The starting design is a 63-residue minibinder that lays two helices against the PTS transporter subunit EIIB from Reinekea.

Target sequence: MPEGGVAAEPADSVQPTAASPEHQQRASALLQELGGKDNVIGVLACATSRLRIELRQETQLDDTVLKTLGVTHVMKISDQVVHLLMGEQAADTEQALQSLLA

Starting binder: GPTVREVFEDFSQFSIEAAFYVDRESKKMSPEERREFLRIWGGIFLTQFPIFLEQVKEAKAAQ

On helix 1, binder D10 and F14 rest against target A47 and R50, and E17 hydrogen-bonds to target H83. Further along, Y21 and R24 meet the target strand running from V74 to I77. On helix 2, W41 and I44 cover target H73, M75 and L85, while Q48 and Q55 hydrogen-bond to S49 and T48 in a target loop.

Every structure and every effect on binding described here comes from computation rather than experiment. Each variant is built on the current lead, initially the starting design, and compared with it.

## Variant 1: I44→L

Applied to the current lead, I44→L is predicted to be roughly binding-neutral. The isoleucine on helix 2 lies against target H73 and L85. Leucine is similarly sized and hydrophobic, but this variant cannot be placed reliably on the target, so its contacts are unknown. Isoleucine stays.

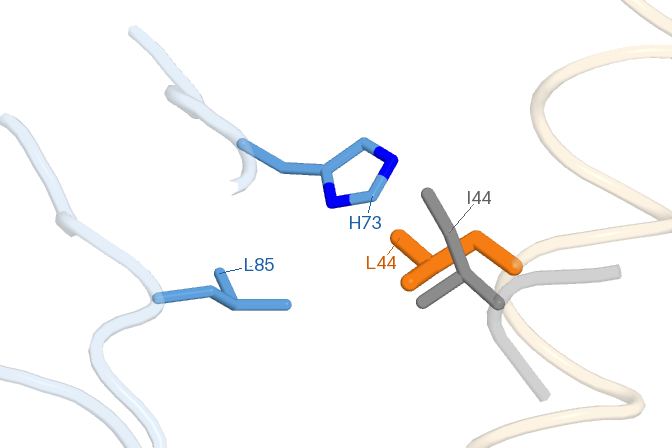
Binder I44→L near target H73 and L85, with the old side chain gray, the new one orange and target residues blue. Here and below, any dashes link polar atoms that lie close in one sampled model; a bond that most other predictions lack is treated as absent in the text.

## Variant 2: Y21→A

With Y21→A, the binder is expected to bind less tightly. The tyrosine hydrogen-bonds to the backbone of target V74 and leans on M75 and K76. Alanine has neither ring nor hydroxyl, which probably explains the loss, although the variant's pose is uncertain. The lead keeps tyrosine.

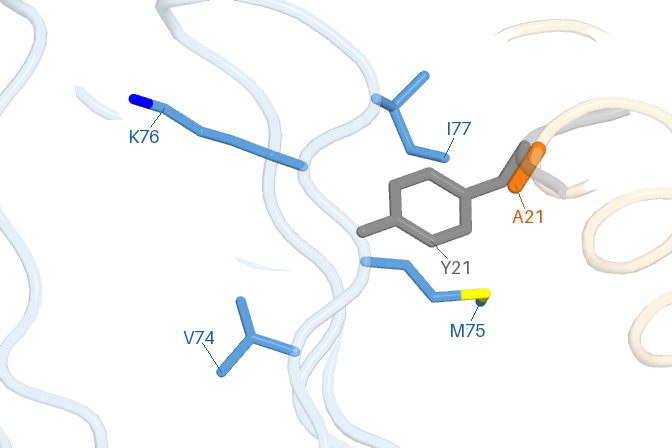
Y21→A, with the variant laid onto the earlier pose beside target V74, M75, K76 and I77.

## Variant 3: F14→M

What F14→M produces is much tighter predicted binding. Phenylalanine touches only target R50, whereas methionine fits against C46, R50, R52 and H83 and hydrogen-bonds to R50 through its own backbone. Its flexible chain plausibly follows this surface better than a broad, rigid ring.

Elsewhere, binder D10 and Y21 gain contact with target L44 and I77, while binder W41 and I44 lose target L85 and H73, respectively. This variant becomes the current lead.

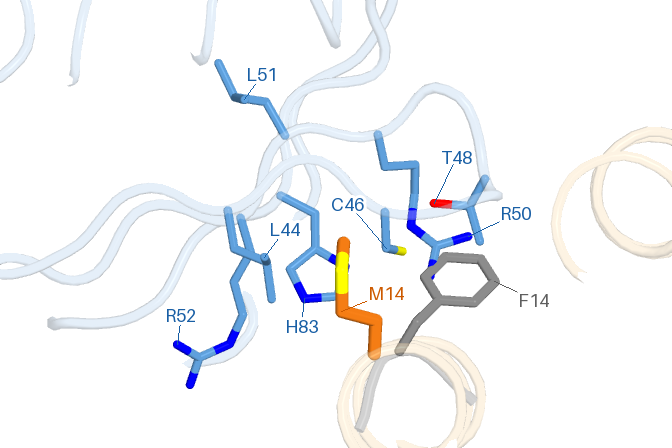
F14→M, with the old binder laid onto the new pose, among target residues including C46, R50, R52 and H83.

## Variant 4: E17→F

The binder is altered by E17→F, and its modelled grip loosens greatly. In the lead, this glutamate forms a salt bridge with target R52, hydrogen-bonds to H83 and touches I77. Phenylalanine cannot supply either polar bond, a likely cause, though no dependable pose emerges to confirm it. The substitution is dropped.

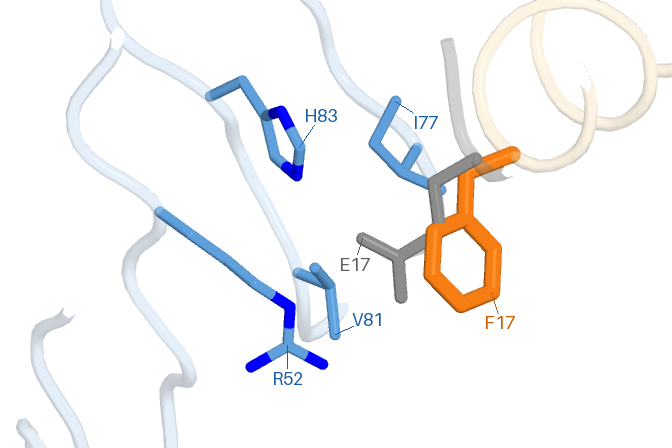
E17→F beside target R52, I77, V81 and H83.

## Variant 5: A18→N

As for A18→N, predicted binding suffers. The helix 1 alanine only grazes target R50, M75 and H83. Asparagine hydrogen-bonds to R50 and H83 and presses on M75, but binder M14 loses its backbone bond to target R50. The new bonds may not repay that loss and the cost of stripping water from an amide. Alanine stays.

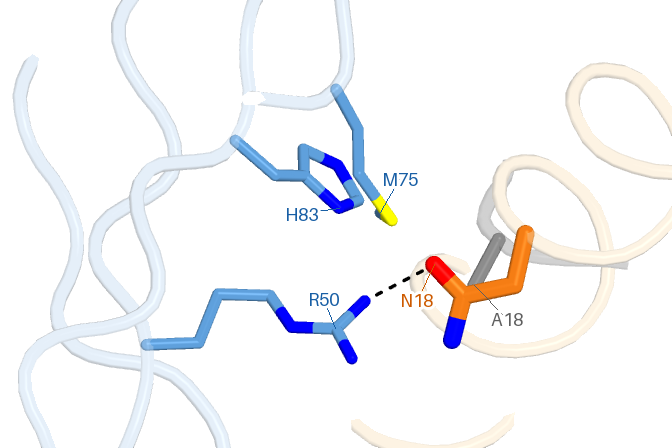
A18→N beside target R50, M75 and H83.

## Variant 6: M14→Q

With M14→Q, this binder is predicted to grip the target worse. Glutamine still touches target C46 and R52, but gives up the packing against R50 and H83 and the backbone bond to R50. Although similar in length to methionine, it seems to settle less well here, and it is not adopted.

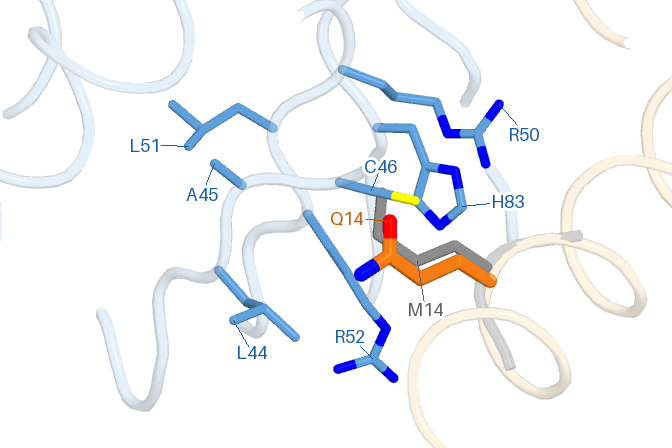
M14→Q among target residues including C46, R50, R52 and H83.

## Variant 7: Y21→K

Applied to the current lead, Y21→K strongly disfavors binding in the computation. The lead's tyrosine hydrogen-bonds to target H73 and spans M75, K76 and I77. Lysine removes the flat ring and may bring positive charge near target K76, but without a trustworthy pose that explanation is tentative. The lead is unchanged.

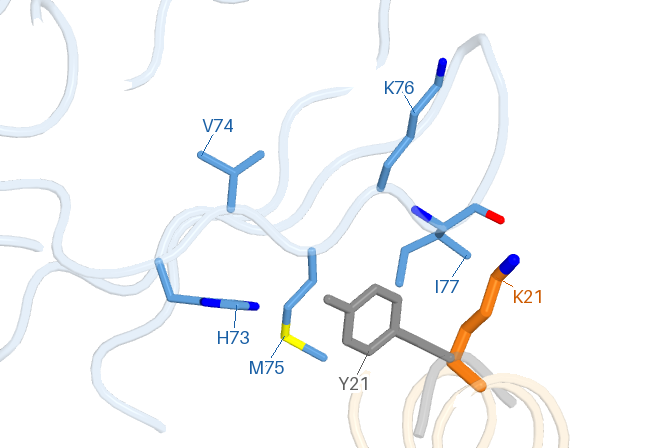
Y21→K, with the variant laid onto the earlier pose beside target H73 through I77.

## Variant 8: Q48→E

With Q48→E, the binder is expected to bind more tightly. In the lead, this helix 2 glutamine hydrogen-bonds to target R50. Glutamate turns that link into a salt bridge and also touches target T48. Because the two side chains have almost the same shape, charge pairing is the likely benefit. E48 joins M14 in the current lead.

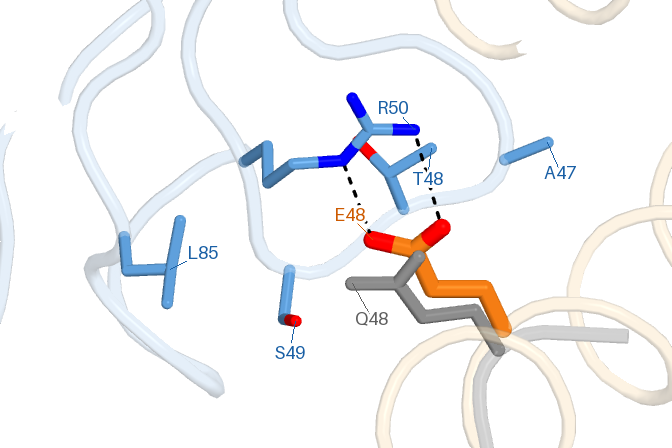
Binder Q48→E beside target A47, T48, S49, R50 and L85.

## Variant 9: E17→L

What E17→L produces is much weaker predicted binding. Leucine preserves the contact with target I77 but loses the salt bridge to R52 and the hydrogen bond to H83. Nearby, binder M14 no longer packs against target L44 or R50. Hydrophobic contact alone appears insufficient at position 17, and glutamate stays.

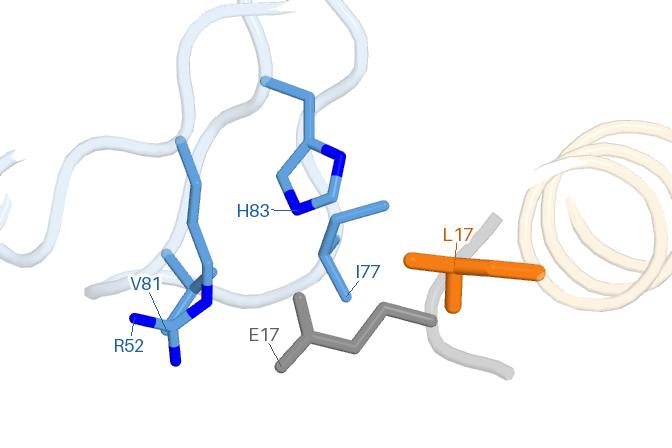
E17→L beside target R52, I77, V81 and H83.

## Variant 10: Y21→N

The substitution Y21→N sharply loosens the binder's computed grip. Tyrosine's bond to target H73 and its packing along M75 to I77 give way to a hydrogen bond with the K76 backbone, and the binder takes a different pose. Asparagine is probably too small to cover the strand as the ring does. The variant is set aside.

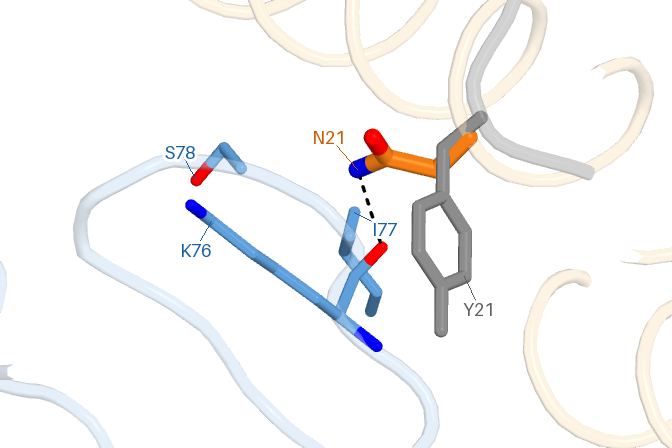
Y21→N, with the old binder laid onto the new pose beside target K76, I77 and S78.

## Variant 11: M14→H

In the case of M14→H, predicted binding is essentially unaffected. Histidine keeps the contact with target C46 and the backbone bond to R50, but loses methionine's other packing. Gains elsewhere may compensate, including a hydrogen bond from binder D10 to the backbone of target A47. Methionine remains in the lead.

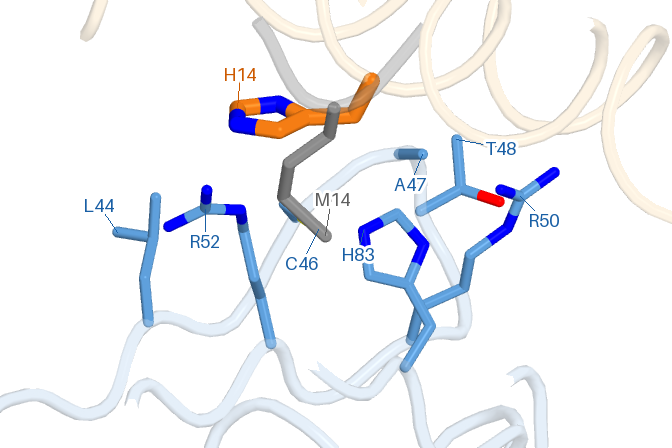
M14→H among target residues including C46, A47, R50 and R52.

## Variant 12: F11→Y

With F11→Y, this binder is predicted to grip the target about the same. The helix 1 phenylalanine sits against A47 in the target loop, and tyrosine reaches target T48 as well. The added contact brings no evident advantage, so the lead retains phenylalanine.

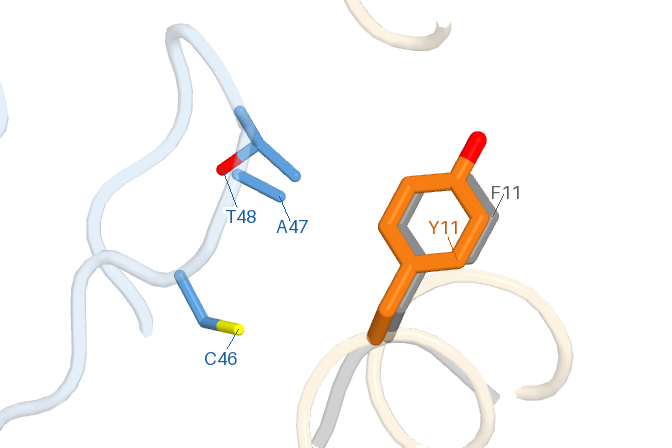
F11→Y beside target C46, A47 and T48.

## Variant 13: R24→I

Applied to the current lead, R24→I is predicted to disfavor binding. Arginine reaches from helix 1 to hydrogen-bond with the backbone of target K76 and I77. Isoleucine, shorter and without side-chain donors, makes no lasting contact with the target. This end of the interface probably loses a tether, and arginine stays.

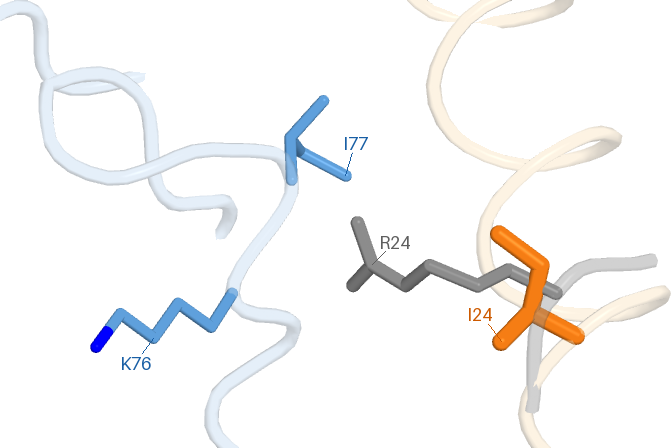
R24→I beside target K76 and I77.

## Variant 14: M14→F

With M14→F, a return to the starting residue, the binder is expected to bind far less tightly. The ring touches target R50 and M75 but loses L44, C46, R52 and H83, along with the backbone bond to R50. Methionine's advantage therefore holds with binder E48 present, and it is kept.

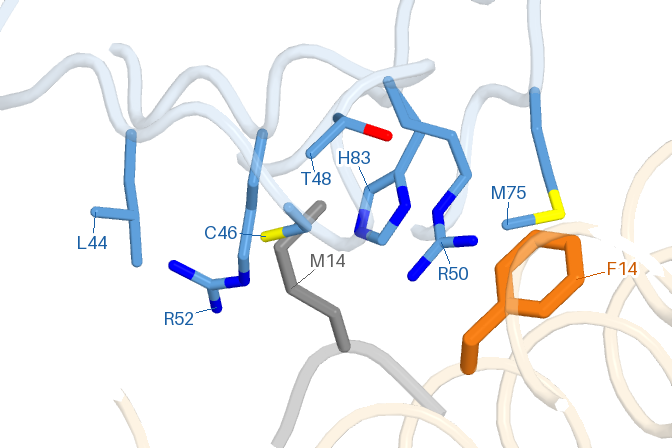
M14→F among target residues including L44, C46, R50, R52, M75 and H83.

## Variant 15: E17→I

The predicted result of E17→I is much weaker binding. Isoleucine lies against target I77 and H83, but the salt bridge to R52 and the hydrogen bond to H83 disappear, and the pose shifts. As with phenylalanine and leucine, the likely problem is the missing carboxylate. The lead keeps glutamate.

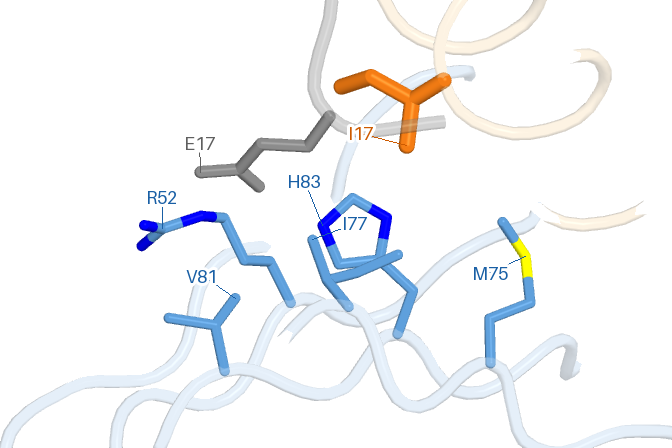
E17→I beside target R52, M75, I77, V81 and H83.

## Variant 16: Y21→L

The binder is altered by Y21→L, and its modelled hold becomes much looser. Where tyrosine bonds to target H73 and covers M75 to I77, leucine merely brushes K76, with the binder in a different pose. Hydrophobicity by itself apparently cannot replace tyrosine's flat surface and hydroxyl. The substitution is discarded.

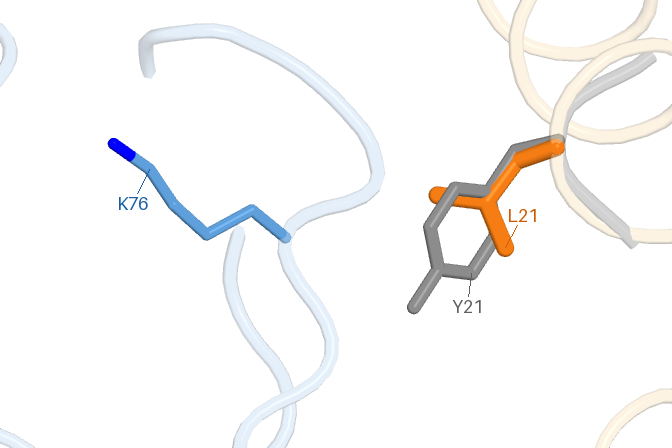
Y21→L, with the old binder laid onto the new pose beside target K76.

## Variant 17: I51→L

As for I51→L, predicted binding improves. The helix 2 isoleucine rests on target A47, whereas leucine only skims A47 and T48, so the contacts do not explain the gain. Leucine generally suits helices better than isoleucine, but whether that matters here is conjecture. The substitution is carried into the current lead.

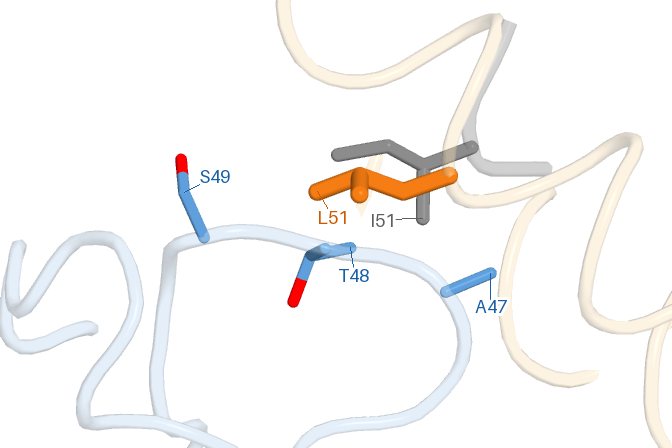
Binder I51→L beside target A47, T48 and S49.

## Variant 18: I44→V

With I44→V, this binder is predicted to grip the target worse. Both side chains touch target L85, so the contacts offer no clear cause. Valine is one carbon smaller and may fill the space less completely, which would fit the neutral result for leucine earlier. Isoleucine stays.

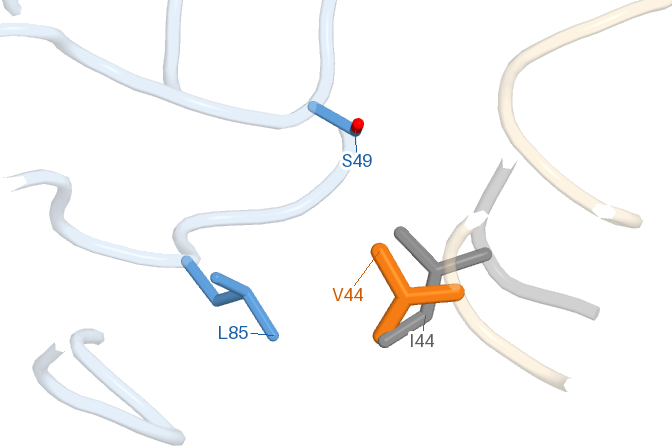
Binder I44→V beside target S49 and L85.

## The final design

The best design carries F14→M + Q48→E + I51→L. It is predicted to bind far better than the start, and its interface is modelled with confidence.

Final binder: GPTVREVFEDFSQMSIEAAFYVDRESKKMSPEERREFLRIWGGIFLTEFPLFLEQVKEAKAAQ

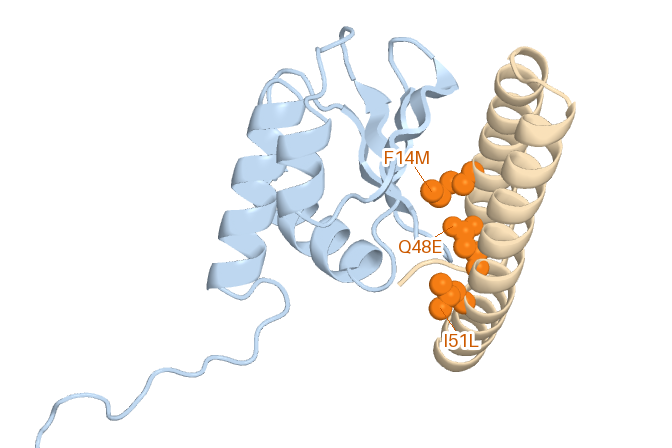
The whole final complex, with the target pale blue, the binder pale orange and the side chains from F14→M + Q48→E + I51→L as orange spheres.

## What this target wants from a binder

The predictions favor acidic side chains facing the target's arginines: binder E17 pairs with target R52 and bonds to H83, while binder E48 pairs with target R50 and bonds to S49. At binder position 14 they favor methionine, which in the final design touches both arginines and target L44, T48 and H83. Histidine does about as well, and like methionine it preserves the backbone bond to target R50.

Along the target strand from H73 to I77, the preferred binder residues are tyrosine at 21, for broad packing and a hydrogen bond, and arginine at 24, to reach the backbone. On helix 2, isoleucine at 44 covers target L85, and leucine is favored at 51 for unclear reasons. Binder position 11 accepts phenylalanine or tyrosine. Binder D10, W41, F52 and Q55 also make contact, but their preferences are untested.

The predictions argue most strongly against hydrophobic residues at binder position 17, phenylalanine at 14, and lysine, asparagine or leucine at 21. They also disfavor alanine at 21, glutamine at 14, asparagine in place of the small A18, isoleucine at 24 and valine at 44.